# An antibody at the helical surface of a MADF domain

The surface this antibody covers is a short loop and the helices on either side of it, where hydrophobic side chains sit among charged ones. It belongs to a MADF domain-containing protein from Liparis tanakae, and the binder is an Fv, the paired variable domains of a heavy and a light chain.

The target sequence: MNAIEELLSEEVRRYEHLYNPSMAGYKDAQMASNSWREISSNVVLAVDLCLKMWRKLRDKYVREKKAILLPFVIAFLVGRTCI

The starting design: VH: QVQLQQSDAELVKPGASVKISCKASGYIFTWYTMHWAKQKPEQGLEWIGYITPVFGIAKYNEKFKGKATLTADKSSSTAYMQLNSLTSEDSAVYFCKRGFRDHWGQGTTLTVSS VL: DIQMTQSPASLSVSVGETVTITCRASENIDDDLAWYQQKQGKSPQLLVYAADSLADGVPSRFSGSGSGTQYSLKINSLQSEDFGSYYCQHDDITTQTFGGGTRLEIK

The predicted pose of the binder on its target:
């Protein structure tokens, strides 16, 4: 991963409700929207760029780990936000 | 509801500059990049670059560095593209487009006549 | 820079037929590939993103497929409203490249 991808991954990890189905706020569109705004500010990328980069990183990680639960959980959250 | 309203067609002389506007409505302007594309008659689409309005940072297709300058005004939710040193090769329809989702402006026709 | 080679350049087909348009990238683009439809005098409209995801409101007779350097758009049971031009696009965060386009004419 390059430096921006590493920074983005660290920021997303701070907002576990974006990808962990056991967390409060999982599938909460407003919490997801608020978190992506904060992530965008911290990595200095537009929200739409953050989402595109994150979807790419997450899809690569899921394919390499073959984790069944992670793919459809995170994909729903990202695909369901107003962005 | 998402709308991108571009400025009117321009007829200009070689060597001049032009500034095309793209006014956005129906969404949070600062959340999305704004892309610009060129389409000459009976030719394909060519990507020019994008502006990140929240930070004022632009990225360009190498072919358009020095030709195009992308800016945005957050207070009016308007993106701009300035084209410099115009020649007949710059005659085209220019589109703005919101991010990676499907919302395009209506196009602005630029005619550079000698 | 990534080159996008789209073929064919034009097609003349009848309503009800199945059409396949292809797009080849000069290097692996990791499914960062979109398909657009453009009617004459209109702005392009997104059909497919991420190689195989249908955009909202796009009829199910459209489908995208492929990976790596080879991608396709398929139109099953062509309708009269499907004529126009089609473009593939590599839409990475840093670079964007359109294919040369395919003009689809209904015979």
């Amino acid at each position: 991963m390059n430096a921006i991808e590493e920074l983005l991954s660290e920021e997303v990890r701070r907002y576990e409700h974006l990808y962990n189905p056991s967390m409060a706020g999982y599938k909460d569109a407003q919490m997801a929207s608020n978190s992506w705004r904060e992530i965008s500010s911290n990595v200095v990328l537009a929200v739409d760029l953050c989402l595109k980069m994150w979807r790419k990183l997450r899809d690569k990680y899921v394919r390499e780990k073959k984790a069944i639960l992670l793919p459809f959980v995170i994909a729903f959250l990202v695909g369901r936000t107003c962005i | 509801q998402v709308q991108l309203q571009q400025s009117d067609a321009e007829l200009v002389k070689p060597g001049a500059s032009v500034k095309i506007s793209c006014k956005a409505s129906g969404y949070i302007f600062t959340w999305y990049t704004m892309h610009w594309a060129k389409q000459k008659p009976e030719q394909g689409l060519e990507w020019i670059g994008y502006i990140t309005p929240v930070f004022g940072i632009a990225k360009y297709n190498e072919k358009f560095k020095g030709k195009a300058t992308l800016t945005a005004d957050k207070s009016s939710s308007t993106a701009y593209m300035q084209l410099n040193s115009l020649t007949s090769e710059d005659s085209a329809v220019y589109f703005c487009k919101r991010g990676f989702r499907d919302h395009w402006g209506q196009g602005t026709t630029l005619t550079v006549s000698s | 820079d990534i080159q996008m080679t789209q073929s064919p350049a034009s097609l003349s087909v009848s309503v009800g037929e199945t059409v396949t348009i292809t797009c080849r990238a000069s290097e692996n683009i990791d499914d960062d590939l979109a398909w657009y439809q453009q009617k004459q005098g209109k702005s392009p409209q997104l059909l497919v993103y991420a190689a195989d995801s249908l955009a909202d409101g796009v009829p199910s007779r459209f489908s995208g497929s492929g990976s790596g350097t080879q991608y396709s758009l398929k139109i099953n049971s062509l309708q009269s409203e499907d004529f126009g031009s089609y473009y593939c696009q590599h839409d990475d965060i840093t670079t964007q490249t359109f294919g040369g386009g395919t003009r689809l004419e209904i015979k």

Every structure here is computed, and every shift in binding is a prediction with no measurement behind it. Each mutant is built on the working design, the best so far, and compared with it. Binder residues are labelled heavy or light and numbered sequentially along each chain, without a standard antibody scheme.

## The second heavy loop and the third loops

If heavy T52S and light I93T are introduced together, the predicted verdict for binding is improvement. Heavy T52 rests against target A46, whereas the smaller serine only grazes A46 and L49, and nearby heavy V54 picks up contact with A46. In CDR-L3, I93 lies against target L49 and M53, and threonine trades M53 for K52. The smaller side chains may let the loops settle more comfortably, though neither can claim the gain alone. Both enter the working design.

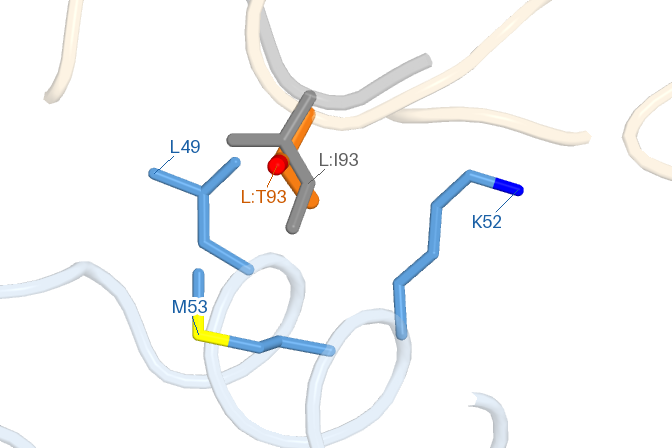
Light I93T beside target L49, K52 and M53, with the old side chain in gray, the new one in orange and target residues in blue. Each close-up shows one of several predicted models, with close polar atoms joined by dashes; some don't hold up in repeat predictions, and the text doesn't count them.

The heavy R101G substitution is predicted to be about neutral for affinity. Neither arginine nor glycine holds a lasting contact from this CDR-H3 position, which probably explains why so drastic a swap matters so little. Heavy F55 gains a contact with target S41, to no evident benefit, and R101 stays.

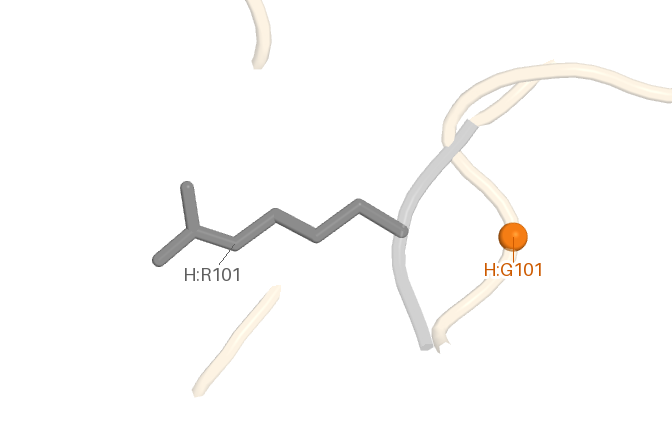
Heavy R101G, with the old binder laid onto the new pose and no target residue near enough to draw.

Here is the call for heavy F55Y with light D32T: predicted binding is sharply down. In the working design, heavy F55 in CDR-H2 leans on target V44 and L45, while light D32 in CDR-L1 forms salt bridges with target K52 and K56. The mutant adds a hydroxyl at a greasy contact and removes a charge beside the lysines. It cannot be placed reliably on the target, so there are no new contacts to read, and either mutation could be responsible.

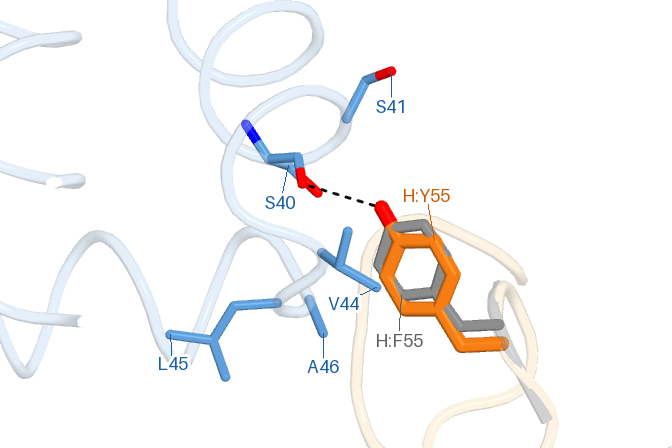
Heavy F55Y with target S40, S41, V44, L45 and A46.

Put simply, light T94F should make this binder stick more tightly, according to the prediction. Threonine at this CDR-L3 position makes no consistent contact, but phenylalanine reaches target L45 and M53, plausibly covering hydrophobic surface that was going spare. Its neighbors adjust too: light D92 gains a salt bridge with target K56, and light T93 swaps target L49 for M53. F94 joins the working design.

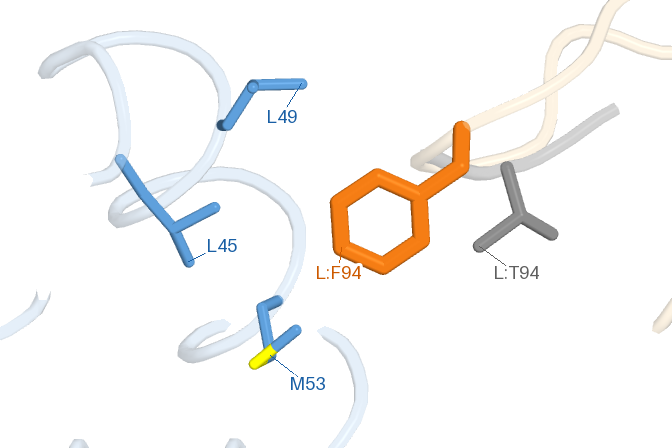
Light T94F with target L45, L49 and M53.

## Around the target's loop and D48

Here's my read on heavy Y32E: probably a large loss in predicted affinity. The CDR-H1 tyrosine lies against target D48, and so does the glutamate, which puts two negative charges together. Repulsion and the loss of the ring are both plausible causes. The binder shifts on the target, and heavy V54 loses touch with target A46.

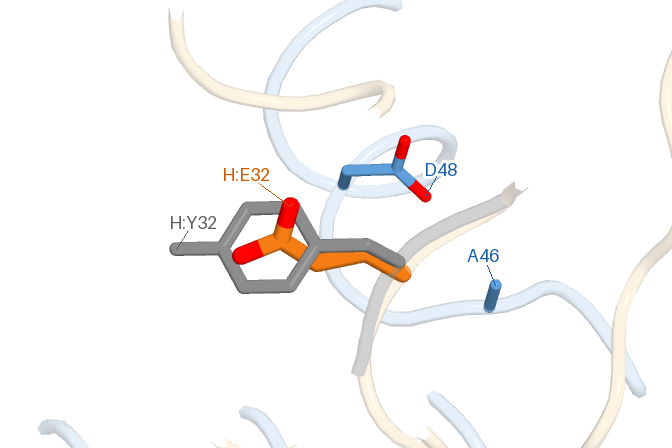
Heavy Y32E with target A46 and D48.

With heavy F55M and light D32K introduced, the computed verdict is severe impairment. Methionine replaces the flat ring at target V44 and L45 with a flexible chain, and lysine brings positive charge to where aspartate paired with target K52 and K56. The charge reversal looks unfavorable, but no dependable binding geometry emerges, and the two effects cannot be separated.

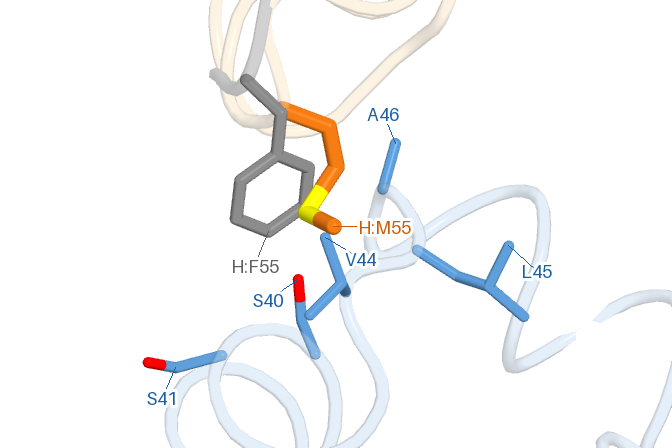
Heavy F55M, with the variant laid onto the earlier design's pose, beside target S40, S41, V44, L45 and A46.

The heavy F55S substitution greatly reduces predicted affinity. Where phenylalanine covers target V44 and L45, serine only brushes V44. This time position 55 changes alone, so the loss belongs to it: a small polar side chain apparently cannot stand in for the ring on this hydrophobic loop.

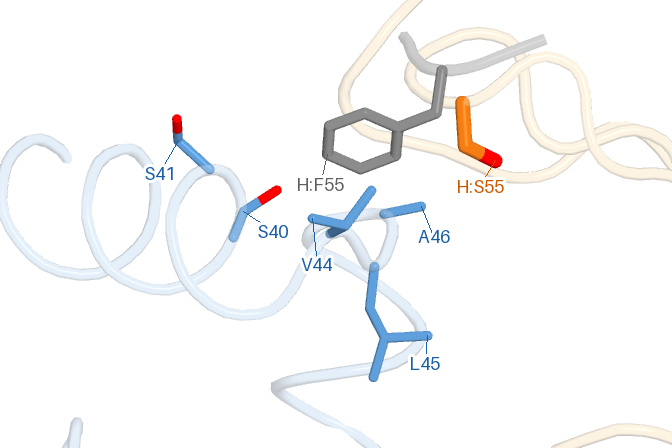
Heavy F55S with target S40, S41, V44, L45 and A46.

The call for heavy W31D is that predicted binding is up. The CDR-H1 tryptophan sits against target S33 and V47, and its backbone hydrogen bonds to the backbone of V47 and D48. Aspartate keeps those bonds and the V47 contact, gives up S33, and forms a salt bridge with target R37. A well-placed charge seems to be worth more here than bulk, and D31 goes into the working design.

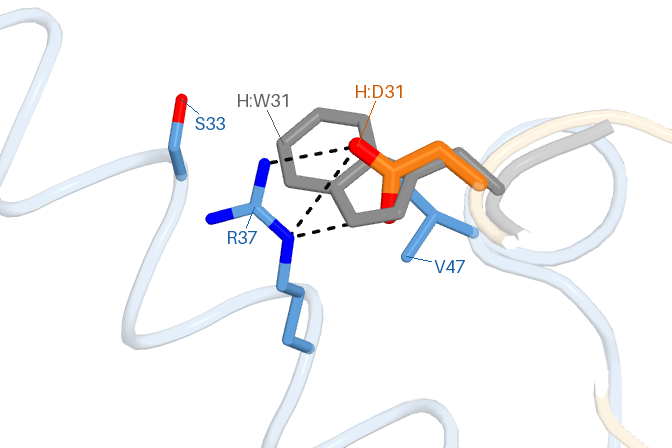
Heavy W31D with target S33, R37 and V47.

Put simply, heavy F55S, now made alongside heavy D31, is expected to leave the binder sticking far less tightly. The contacts with target V44 and L45 disappear, and serine finds nothing lasting in their place. Light F94 also loses target L45, which suggests that the two phenylalanines support each other around that leucine.

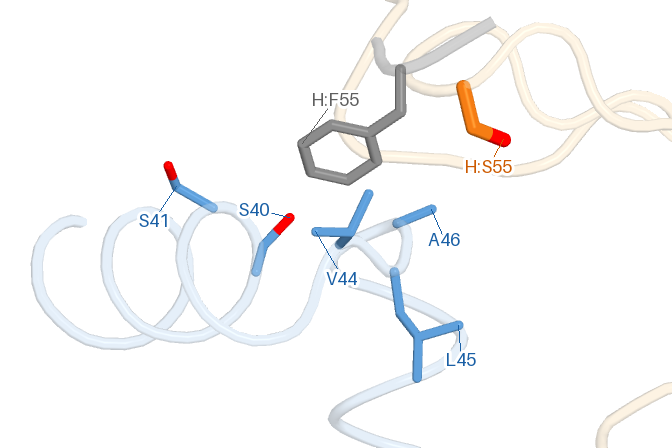
Heavy F55S in the D31 background, with target S40, S41, V44, L45 and A46.

## Target L49 and the neighboring lysines

My read on heavy Y50R with light D32A is a probable steep drop in modelled affinity. Heavy Y50 in CDR-H2 rests on target L49, an awkward partner for a charged arginine, and alanine cannot make light D32's salt bridges to target K52 and K56. The prediction settles on no trustworthy arrangement, leaving each mutation's share unknown.

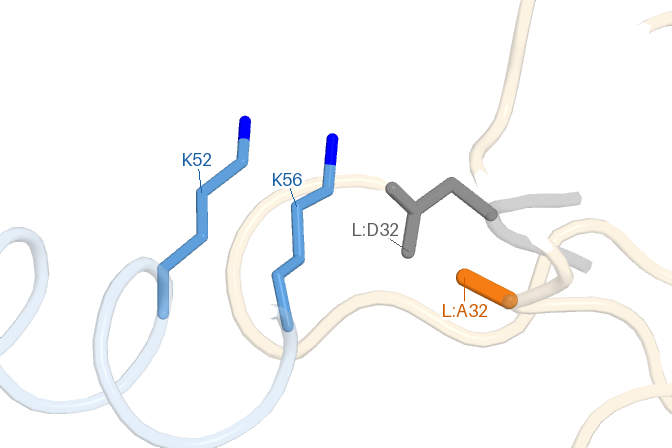
Light D32A with target K52 and K56.

If heavy Y32W and light D32A go in together, the predicted verdict is major impairment. Tryptophan lies against target D48 just as tyrosine does, while alanine loses the salt bridges to target K52 and K56 and makes no stable contact of its own. That points toward light D32A, although the bulkier ring may carry a cost too.

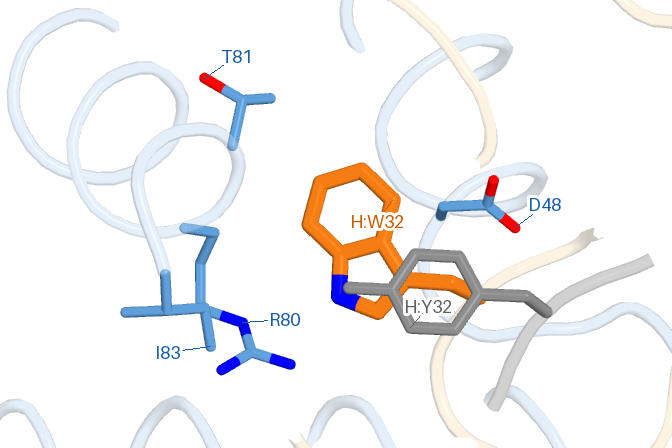
Heavy Y32W with target D48, R80, T81 and I83.

## Target R37 and the light chain's acidic residues

The heavy I28V substitution is essentially neutral for computed affinity. Isoleucine at this CDR-H1 position only skims target R37, and valine does the same. Trimming one carbon from so marginal a contact seems to change little, and the working design keeps I28.

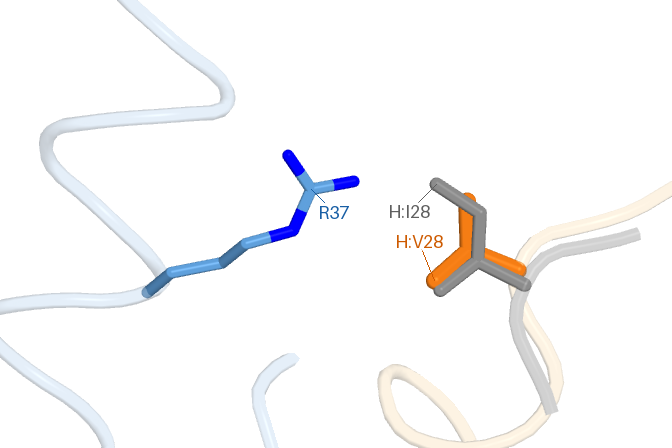
Heavy I28V with target R37.

Here is the call for light D91E: predicted binding is flat. In the working design, this CDR-L3 residue hydrogen bonds to target K52 through its backbone, and glutamate preserves that bond. A backbone contact can presumably tolerate a slightly longer side chain of the same charge. D91 stays.

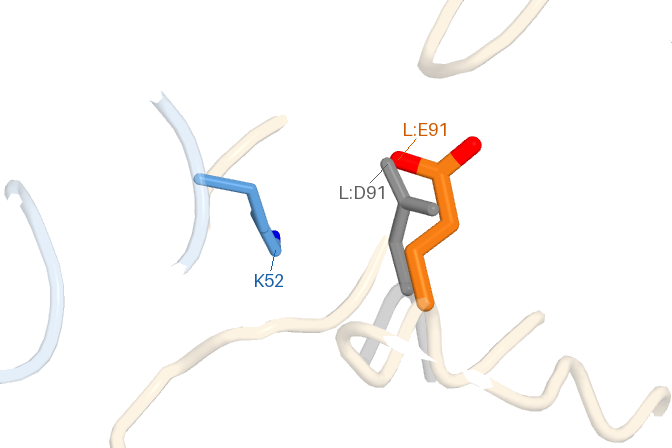
Light D91E with target K52.

In plain terms, heavy D31S is predicted to make the binder stick less tightly. Serine retains the backbone hydrogen bonds to target V47 and D48, but loses the salt bridge to R37 and the close fit against V47. Neither tryptophan nor serine does as well as aspartate, so the earlier gain likely reflects the charge pairing more than the mere removal of bulk.

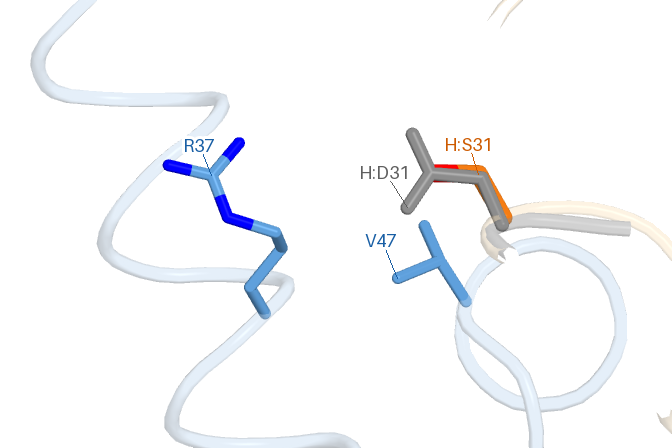
Heavy D31S with target R37 and V47.

Here's my read on light D92E: probably no real difference in predicted affinity. The CDR-L3 aspartate has a salt bridge with target K56, whereas glutamate gives it up and just grazes K52. That bridge appears dispensable, perhaps because light D32 already pairs with K56. D92 is retained.

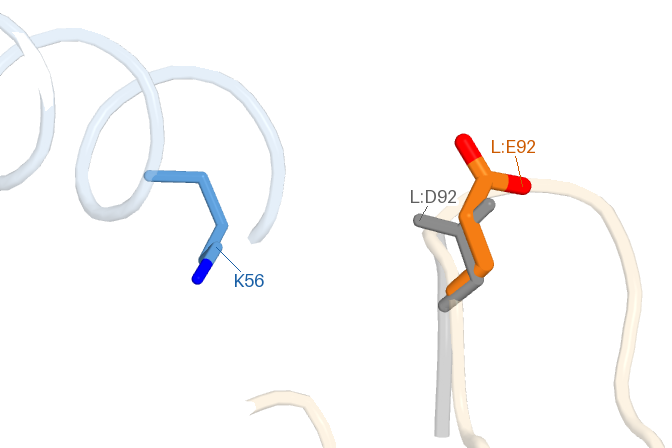
Light D92E with target K56.

If light D30N is introduced, the expected verdict for binding is no appreciable change. In CDR-L1, the salt bridge to target R63 becomes an uncharged contact with the same residue, and elsewhere heavy R101 comes close to the like-charged target R55. Neither sounds helpful, and the contacts alone don't explain why there is no cost. D30 remains.

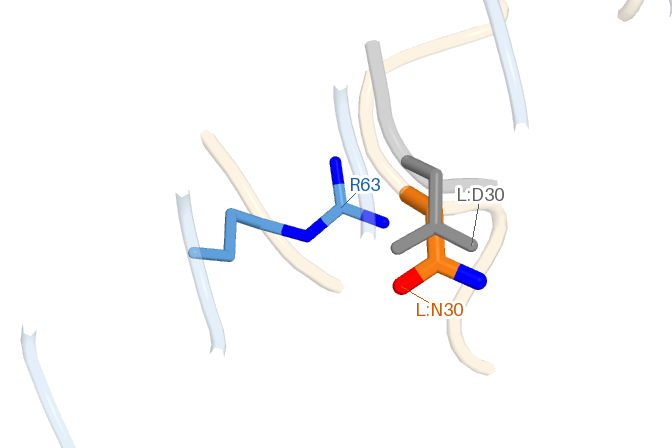
Light D30N with target R63.

## The first heavy loop at target D48

The pairing of heavy T33D and light D92E reduces predicted affinity. Heavy T33 hydrogen bonds to target D48 through both backbone and side chain and nestles against D48 and L49, while aspartate makes only glancing contact with A46 and L49. Light E92 again exchanges the target K56 bridge for a faint touch on K52.

The disturbance spreads: heavy Y50, V54 and F100 lose target L49, A46 and D48 respectively, and heavy R101 nears target R55. New contacts from light D30 to target K56 and light T93 to target L49 do not make up for it. Since D92E alone is neutral, T33D is the likely cause, probably because it breaks the hydrogen bonds and brings an acid toward D48.

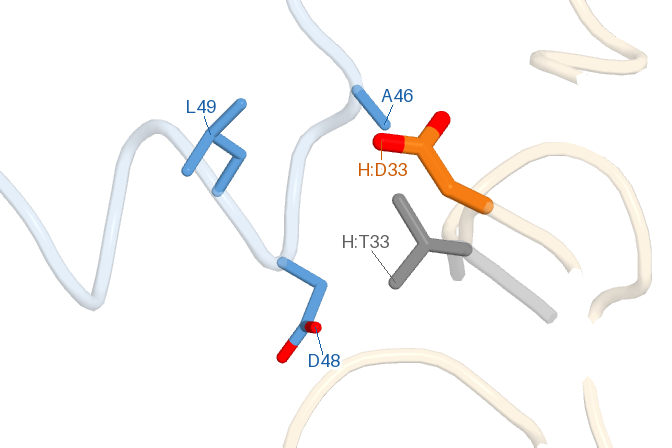
Heavy T33D with target A46, D48 and L49.

## What this target wants

The best design overall carries heavy W31D and T52S with light I93T and T94F. It is predicted to bind far better than the starting design, and its interface is modelled with confidence.

The final design: VH: QVQLQQSDAELVKPGASVKISCKASGYIFTDYTMHWAKQKPEQGLEWIGYISPVFGIAKYNEKFKGKATLTADKSSSTAYMQLNSLTSEDSAVYFCKRGFRDHWGQGTTLTVSS VL: DIQMTQSPASLSVSVGETVTITCRASENIDDDLAWYQQKQGKSPQLLVYAADSLADGVPSRFSGSGSGTQYSLKINSLQSEDFGSYYCQHDDTFTQTFGGGTRLEIK

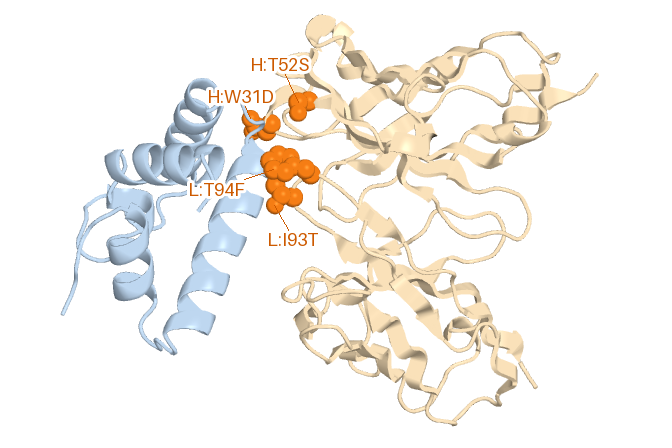
The whole final complex, with the target in pale blue, the binder in pale orange and side chains that differ from the start as orange spheres.

The predictions favor hydrophobic cover for target V44, L45 and M53, supplied by phenylalanines at heavy 55 and light 94. Heavy Y50 and F100 add aromatic contacts at target L49, though neither is tested alone. Heavy S52 and light T93 are favored as a pair.

Around target D48, the predictions favor uncharged partners: tyrosine at heavy 32 and a hydrogen-bonding threonine at heavy 33. Negative charge belongs at heavy 31, facing target R37, and probably at light 32, facing target K52 and K56. Every mutant that replaces light D32 fares far worse, although each also carries a second mutation.

Heavy 28 and 101 and light 30, 91 and 92 tolerate the substitutions tried, so not every modelled salt bridge is essential. The changes to avoid, on these predictions, are shrinking heavy F55 to a small polar residue, placing an acid at heavy 32 or 33, and taking the negative charge away from heavy 31 or, less certainly, light 32.